Shaping a nanobody against a DMP19 family protein

The target is a DMP19 family protein from Faecalibacillus, possibly a single domain of it. Its site is a mostly helical surface, with an adjoining loop, where hydrophobic side chains lie among acidic and polar ones. The binder is a nanobody of 118 residues. Every structure and binding effect described here is computed, not measured.

Target sequence: MYLRLCDLCEYGYELDQINDYQINFWLVYNFNGETGNGGVEQFLYNCHDQVDITLQTLQDVHLENSTRYLAESKEICPEKIEMYSNDEITEKLNQKDDTYYDESERECNTFLLQYLKENKEHFMKES

Starting binder sequence: QVQLQESGGGLVQAGGSLRLSCAASGTILSIYIMGWYRQAPGKERELVAGINVLGGTNYADSVKSRFTISRDNAKNTVYLQMNSLKPEDTAVYYCAARQLGDERYLYWGQGTQVTVSS

Predicted starting complex, target first:
């Protein structure tokens, strides 16, 4: 049962009502989605306020490759800057995408499917 | 060592406002679900307001629309803005933190007294 996945991904008012399992799912889902769309530079820019909790969650759910991906990228660009405003930073972050993204995508997708399967009572809409 | 320190309490007339602050040291607040609790003499401690790691908020019915929880991750601080205060709001107010995935609030401040006179 994948109730509320569209709501979680599209955001907004639902943030006040989501439980810890839904928060864990969303953090991994959003990290994978942002890095897939515009690389880790996009994630660091768009989701700056959530970088620390995302990293903690990747660690807590044992996504080792994704943890290294984000941790090393955060070291390269710890402050929020406009995307593509520093060619050296962009080049270094592109190298992290090259190194980590394919495995990160795979481990995130595997986790997300398994996490929903194992915890589906926490994703069911209460009626 | 994680430590939470409240400030901003005091004596205020009914209808007035106070802003409580909760500063953290030894950790970064952005990875914690934060709550404000209060305890009046002879009563059980109750949750007043909470804020999750994504910025979602929740409130006790008795304070809805009058109180606002917020956080400033850059300053490692959580706030409780208290408006339209009533004598029934008189209590010691505590800041508390819990980890995502753990229902227990493991870190608590020492508390700050709020007294609302009629």
């Amino acid at each position: 049962m994948y109730l509320r996945l569209c709501d979680l991904c599209e955001y907004g008012y639902e943030l006040d009502q989501i439980n810890d399992y839904q928060i864990n799912f969303w953090l991994v889902y959003n990290f994978n989605g942002e890095t897939g769309n515009g690389g880790v530079e996009q994630f660091l820019y768009n989701c700056h306020d959530q970088v620390d909790i995302t990293l903690q969650t990747l660690q807590d759910v044992h996504l080792e490759n994704s943890t290294r991906y984000l941790a090393e990228s955060k070291e390269i660009c710890p402050e929020k800057i406009e995307m593509y405003s520093n060619d050296e930073i962009t080049e270094k972050l592109n190298q992290k995408d090259d190194t980590y993204y394919d495995e990160s995508e795979r481990e995130c997708n595997t986790f997300l499917l398994q996490y929903l399967k194992e915890n589906k009572e926490h994703f069911m809409k209460e009626s | 060592q994680v430590q939470l320190q409240e400030s901003g309490g005091g004596l205020v007339q009914a209808g007035g406002s106070l802003r409580l602050s909760c500063a953290a040291s030894g950790t970064i607040l952005s990875i914690y679900i934060m709550g404000w609790y209060r305890q009046a003499p002879g009563k059980e401690r109750e949750l007043v307001a909470g804020i999750n790691v994504l910025g979602g908020t929740n409130y006790a019915d008795s304070v809805k629309s009058r109180f606002t929880i917020s956080r400033d991750n850059a300053k490692n601080t959580v706030y409780l803005q208290m408006n339209s205060l009533k004598p029934e709001d008189t209590a010691v107010y505590y800041c508390a933190a819990r980890q995502l995935g753990d229902e227990r609030y493991l870190y608590w401040g020492q508390g700050t007294q709020v007294t609302v006179s009629s």

Numbering runs sequentially along each chain, without an antibody scheme. Initially, Ile31 in the binder's first loop, CDR1, rests on target Asp52, Ile53 and Gln56. In CDR2, Val53 meets target Ile53, Leu54 lies against target Leu15, Ile23, Trp26 and Gln50, and Asn52 and Thr57 hydrogen-bond to the target loop. In CDR3, Arg98, Leu100 and Gly101 gather around target Asp20.

Replacements are always in the binder, and each variant is compared with the baseline, the best design so far.

The first variant has glutamate in place of Ile31, lysine in place of Gly56 and histidine in place of Leu100. According to the prediction, it holds the target far less well, and no reliable pose emerges. Glutamate may be repelled by target Asp52, while histidine may not reproduce leucine's packing against target Asp20, Ile23 and Asn24.

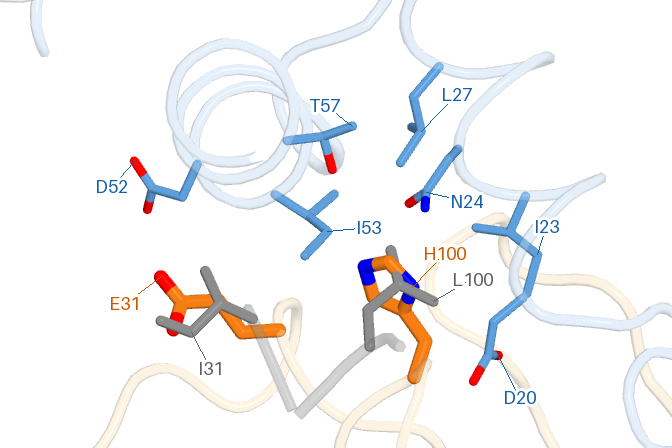
Binder His100 and Glu31 near target Asp20, Ile23, Asp52 and Ile53, with old side chains gray, new ones orange and target residues blue. In every panel, a dashed line is a polar contact in that particular model; some don't hold up in repeat predictions, and the text doesn't count them.

With threonine in place of Ile31, isoleucine in place of Leu54 and serine in place of Gly56, predicted affinity roughly matches the baseline. Thr31 still meets target Asp52 and Ile53, and Ile54 shifts to target Ile18, Trp26 and Leu27. Binder Asn52 and Thr57 lose their hydrogen bonds to the target loop, so gains and losses may cancel.

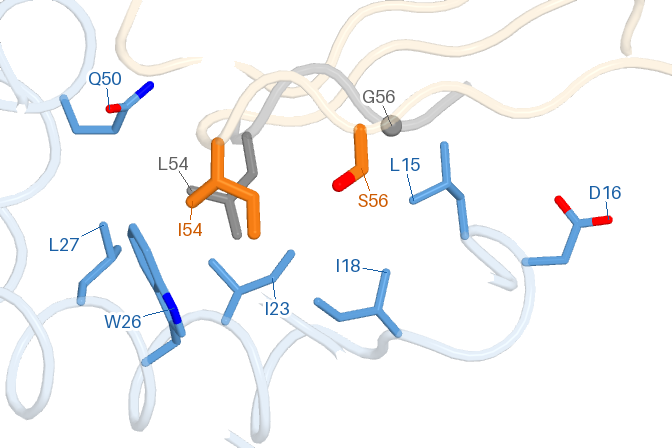
Binder Ile54 and Ser56 near target Leu15, Ile18, Trp26 and Leu27.

Leucine in place of Ile28, arginine in place of Thr57 and threonine in place of Asp102 likely leave complex formation unaffected. Leu28 sits more firmly on target Asp52, and position 102 stays peripheral. Arg57 keeps the bond to target Asp16, which uses the binder's backbone and so can survive a side-chain change.

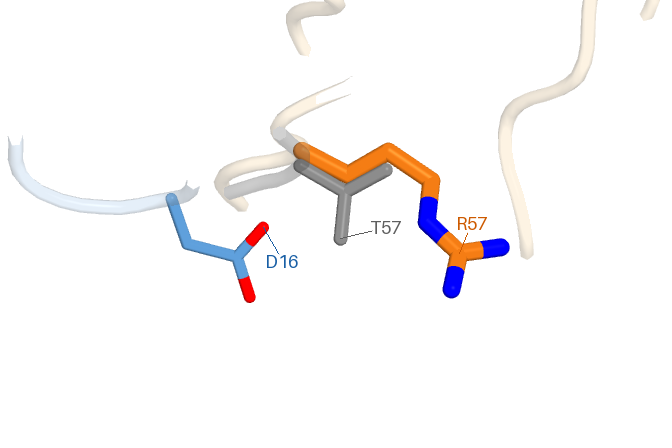
Binder Arg57 beside target Asp16.

The predicted outcome of threonine in place of Ile28, leucine in place of Tyr32 and isoleucine in place of Leu54 is a gain in binding. This becomes the baseline. Ile54 trades target Ile23 and Gln50 for Ile18 and Leu27, a more hydrophobic set, and binder Leu100 reaches target Ile53. Positions 28 and 32 contribute little contact. Still, Ile54 appeared earlier without a net gain, so it cannot take sole credit.

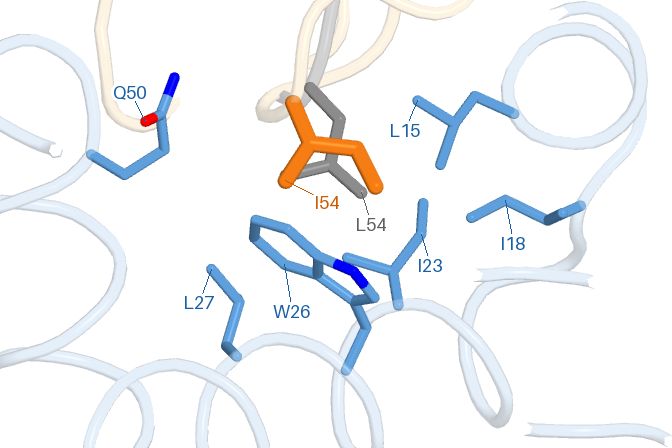
Binder Ile54 among target Leu15, Ile18, Trp26 and Leu27.

Valine in place of Ile33 and tryptophan in place of Arg98 make the binder much worse at holding the target in the model, with no dependable pose. Ile33 only grazes target Asp20, but Arg98 forms a salt bridge with it that neutral tryptophan cannot supply, making this the likelier cause.

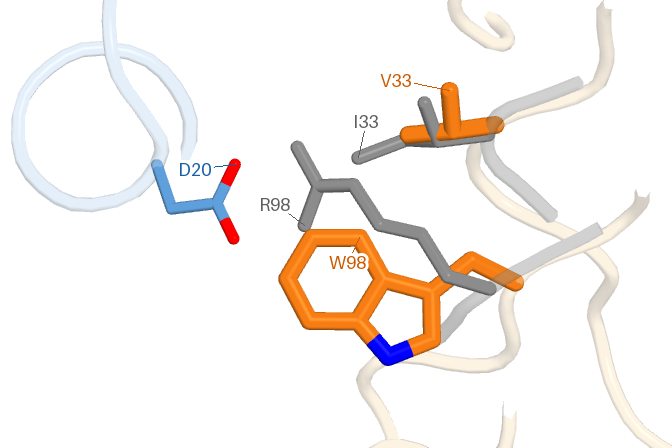
Binder Trp98 and Val33 near target Asp20, overlaid on the baseline pose.

The next variant carries proline in place of Ser30, arginine in place of Gly55 and serine in place of Gly101; predicted affinity falls sharply. Pro30 and Arg55 hardly engage the target. Ser101 keeps the backbone bond to target Asp20 and adds a bond to target Asn24, while binder Leu100 leaves target Ile53. The contacts do not readily explain so large a loss, though replacing glycines or adding proline can strain loops.

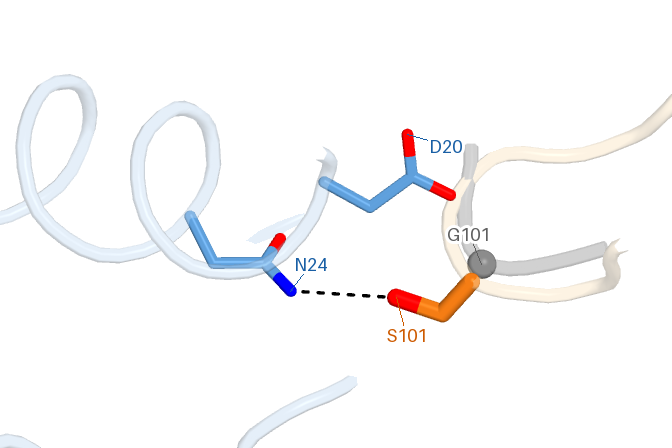
Binder Ser101 beside target Asp20 and Asn24.

Isoleucine in place of Ser30 and leucine in place of Val53 likely disfavor complex formation strongly, and the binder finds no convincing placement. Ser30 skims target Asp49, Asp52 and Ile53, and Val53 sits against that same isoleucine, so larger side chains may crowd this helix.

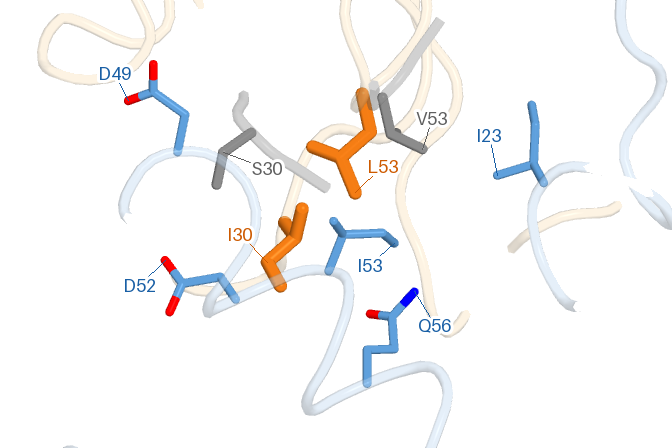
Binder Ile30 and Leu53 near target Asp49, Asp52 and Ile53, overlaid on the baseline pose.

The computed outcome of asparagine in place of Ile31 and valine in place of Ile33 is a large loss of binding. Asn31 retains isoleucine's partners and adds a hydrogen bond to the backbone of target Ile53. However, Val33 drops its faint contact with target Asp20, and binder Leu100 loses target Ile53. The new bond may not repay the lost hydrophobic packing.

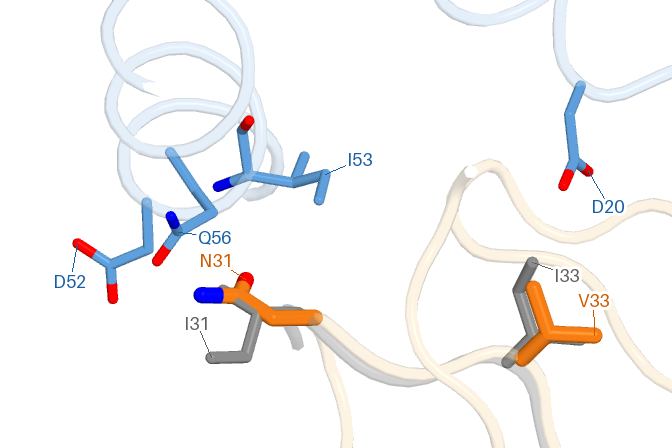
Binder Asn31 and Val33 with target Asp20, Asp52 and Ile53.

According to the prediction, lysine in place of Ile33, alanine in place of Asn52 and methionine in place of Ile54 greatly weaken the binder's hold. No trustworthy pose remains. Alanine cannot make asparagine's side-chain bond to the backbone of target Leu15, and flexible methionine may fit the patch around target Trp26 poorly, but the effects cannot be separated.

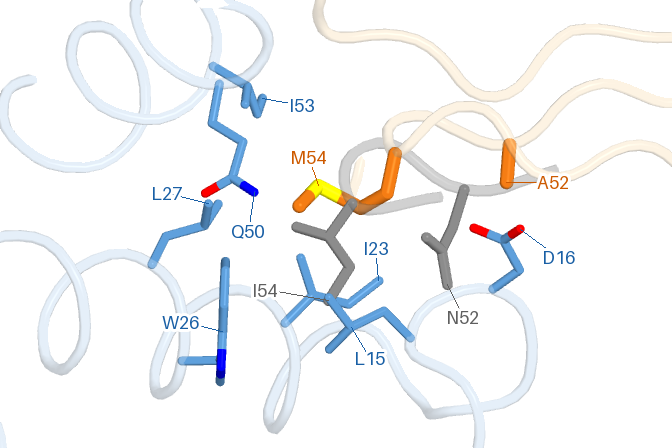
Binder Met54 and Ala52 near target Leu15, Ile23 and Trp26.

With valine in place of Ile31 and leucine in place of Gly56, modelled affinity stays about level. Val31 preserves the packing on target Asp52 and Ile53. Leu56 reaches target Tyr13 and Ile18, but binder Ile54 gives up target Leu15 and Ile18, suggesting that these neighbors compete for one surface.

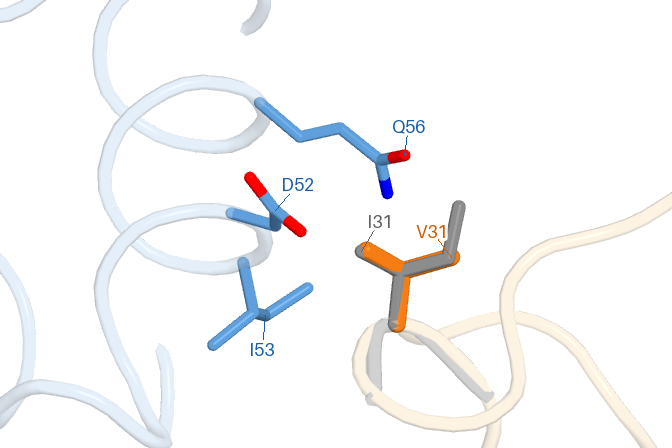
Binder Val31 against target Asp52, Ile53 and Gln56.

Serine in place of Gly56 and arginine in place of Gln99 likely favor complex formation, and both are carried forward. Where glycine only brushes the target loop, Ser56 hydrogen-bonds to the backbone of target Leu15, a bond it lacked in its earlier appearance. Binder Ile54 exchanges target Leu15 for Tyr13. Arg99 has no lasting contact, though its charge could suit this acidic site.

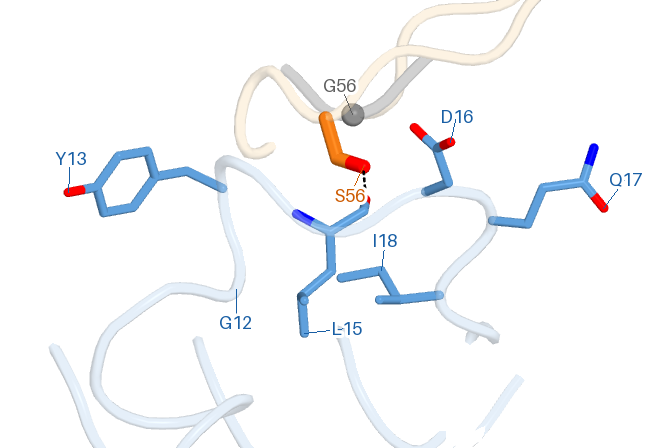
Binder Ser56 beside target Tyr13, Leu15 and Asp16.

The expected outcome of tyrosine in place of Ile31 and histidine in place of Arg98 is a severe loss of binding, without a settled pose. Tyrosine may be too bulky against target Asp52 and Ile53, and histidine, shorter and mostly neutral, is a poor substitute in the salt bridge to target Asp20.

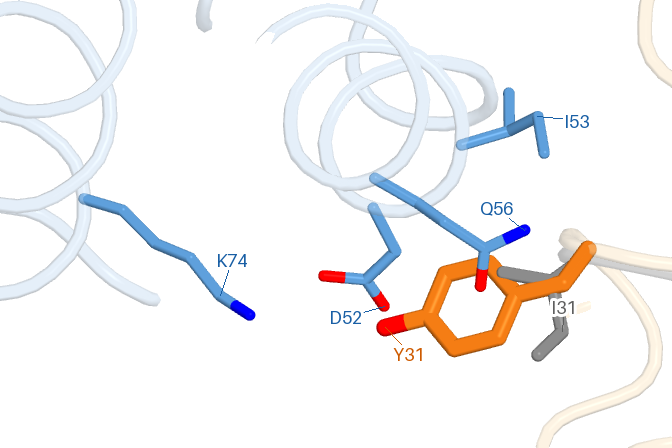
Binder Tyr31 near target Asp52, Ile53 and Gln56, overlaid on the baseline pose.

Phenylalanine in place of Ile31 and serine in place of Gly101 are predicted to make the binder far worse at holding the target. Its position becomes uncertain. The ring may crowd target Asp52 and Ile53, or serine may restrict the backbone that meets target Asp20.

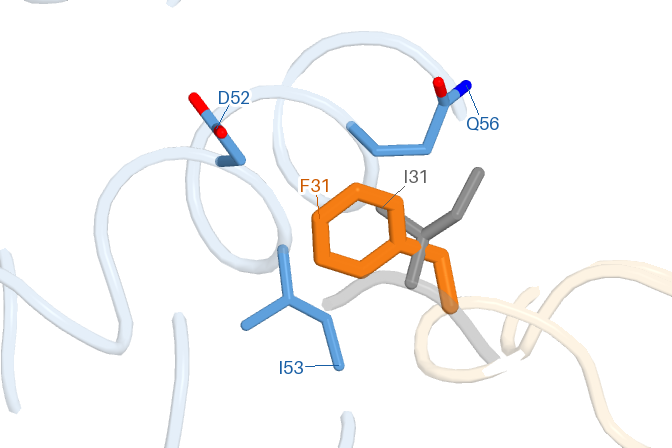
Binder Phe31 near target Asp52, Ile53 and Gln56.

With threonine in place of Val53 and methionine in place of Ser56, predicted affinity decreases. Thr53 stays on target Ile53 but lacks the backbone bond to target Gln50 that Val53 makes in this baseline. Met56 swaps serine's hydrogen bond for packing on target Leu15 and Ile18, and binder Ile54 again loses the latter.

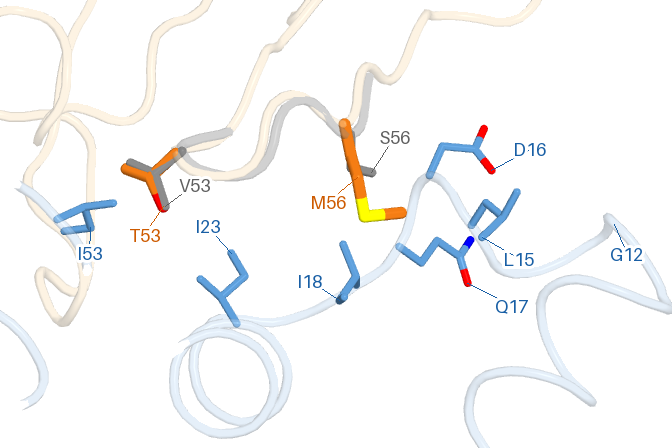
Binder Met56 and Thr53 with target Leu15, Ile18 and Ile53.

Isoleucine in place of Thr28, phenylalanine in place of Ile31 and serine in place of Gly101 likely disfavor the complex heavily, leaving no credible pose. Restoring the original residue at position 28, on the fringe of target Asp52, does not rescue the other two replacements.

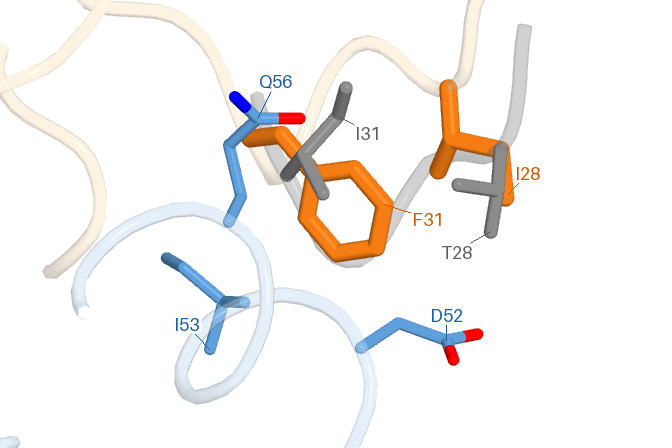
Binder Phe31 and Ile28 near target Asp52, Ile53 and Gln56.

The modelled outcome of phenylalanine in place of Leu29 and threonine in place of Ser30 is a gain in binding, giving a new baseline. Position 30 trades a hydrogen bond to target Asp52 for packing on target Asp49. Binder Thr28 settles onto target Asp52, and binder Thr57 gains bonds to target Asp16 and Gln17. Phe29, like leucine, makes no steady contact, so any contribution is probably indirect, perhaps through loop shape.

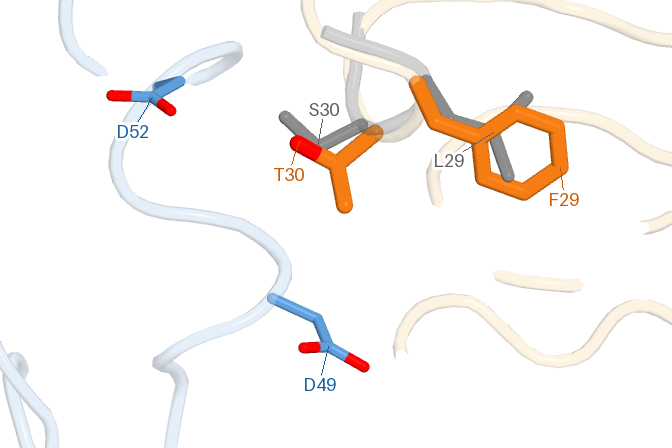
Binder Thr30 and Phe29 near target Asp49 and Asp52.

According to the prediction, glycine in place of Thr30 and valine in place of Ile33 loosen the binder's hold. Glycine gives up the packing on target Asp49, and Val33 again loses touch with target Asp20. Binder Val53 and Thr57 also lose bonds to target Gln50 and Asp16, suggesting that the disturbance spreads into CDR2.

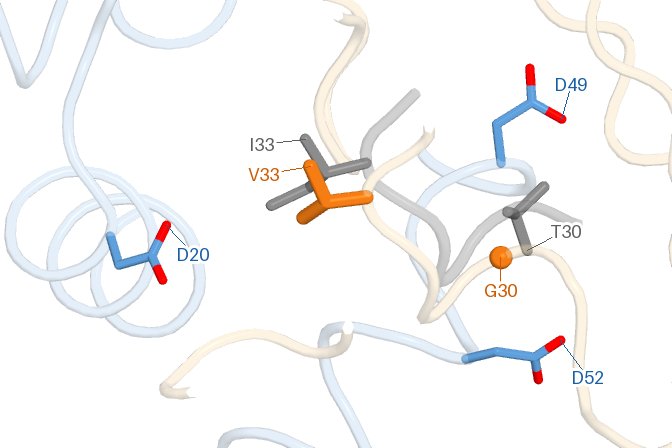
Binder Gly30 and Val33 with target Asp20, Asp49 and Asp52.

With glutamine in place of Ile31, alanine in place of Val53 and asparagine in place of Asp102, computed affinity drops steeply. Gln31 keeps isoleucine's partners and adds a bond to the backbone of target Asp52, Ala53 loses the backbone bond to target Gln50, and Asn102 remains marginal. Both 31 and 53 now offer target Ile53 less hydrophobic surface, a plausible cost.

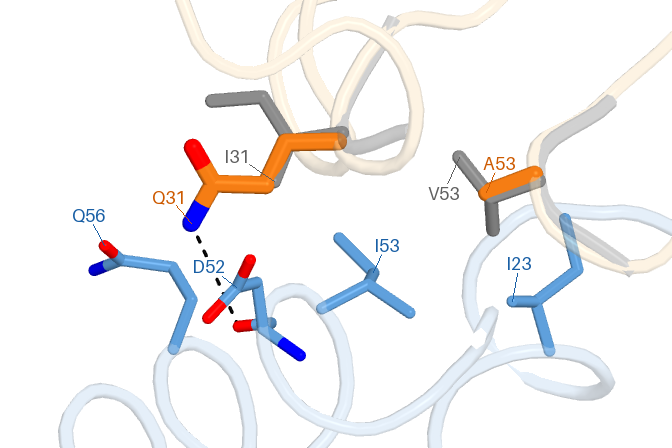
Binder Gln31 and Ala53 near target Ile23, Asp52 and Ile53.

The best design overall is the baseline that introduces Phe29 and Thr30, retaining Thr28, Leu32, Ile54, Ser56 and Arg99. It is predicted to bind far better than the start, with a confidently modelled interface.

Final binder sequence: QVQLQESGGGLVQAGGSLRLSCAASGTTFTILIMGWYRQAPGKERELVAGINVIGSTNYADSVKSRFTISRDNAKNTVYLQMNSLKPEDTAVYYCAARRLGDERYLYWGQGTQVTVSS

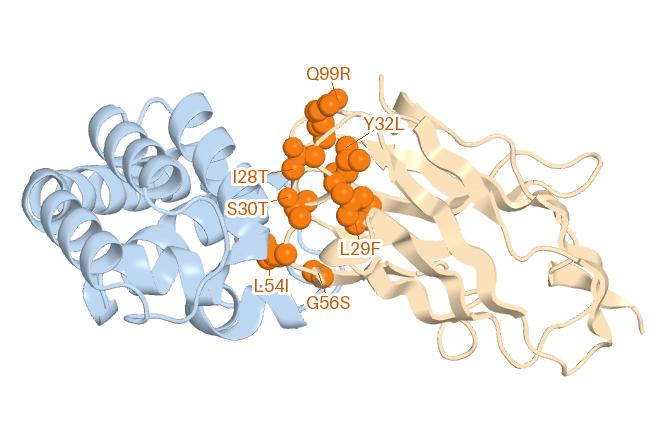
The final complex, target pale blue and binder pale orange, with side chains that differ from the start as orange spheres.

Because replacements always come in groups, the lessons about single positions are inferences. The predictions favor a binder that meets target Asp20 with the charge of Arg98, the packing of Leu100 and the backbone of Gly101. They favor compact branched side chains on the hydrophobic surfaces: isoleucine at binder position 31, with valine or threonine tolerated, and valine at 53, both against target Ile53, plus isoleucine at 54 against target Tyr13, Ile18 and Trp26.

Around these, the predictions favor small polar residues: binder Ser56 and Thr57 bonding to the target loop from Leu15 to Gln17, binder Asn52 beside target Ile23, and binder Thr28, Thr30 and framework Asn73 along target Asp49 and Asp52. They argue against aromatic, acidic or amide side chains at binder position 31, against crowding positions 30 and 53, and against replacing binder Ile33, Arg98 or Gly101, even when a replacement offers an extra hydrogen bond.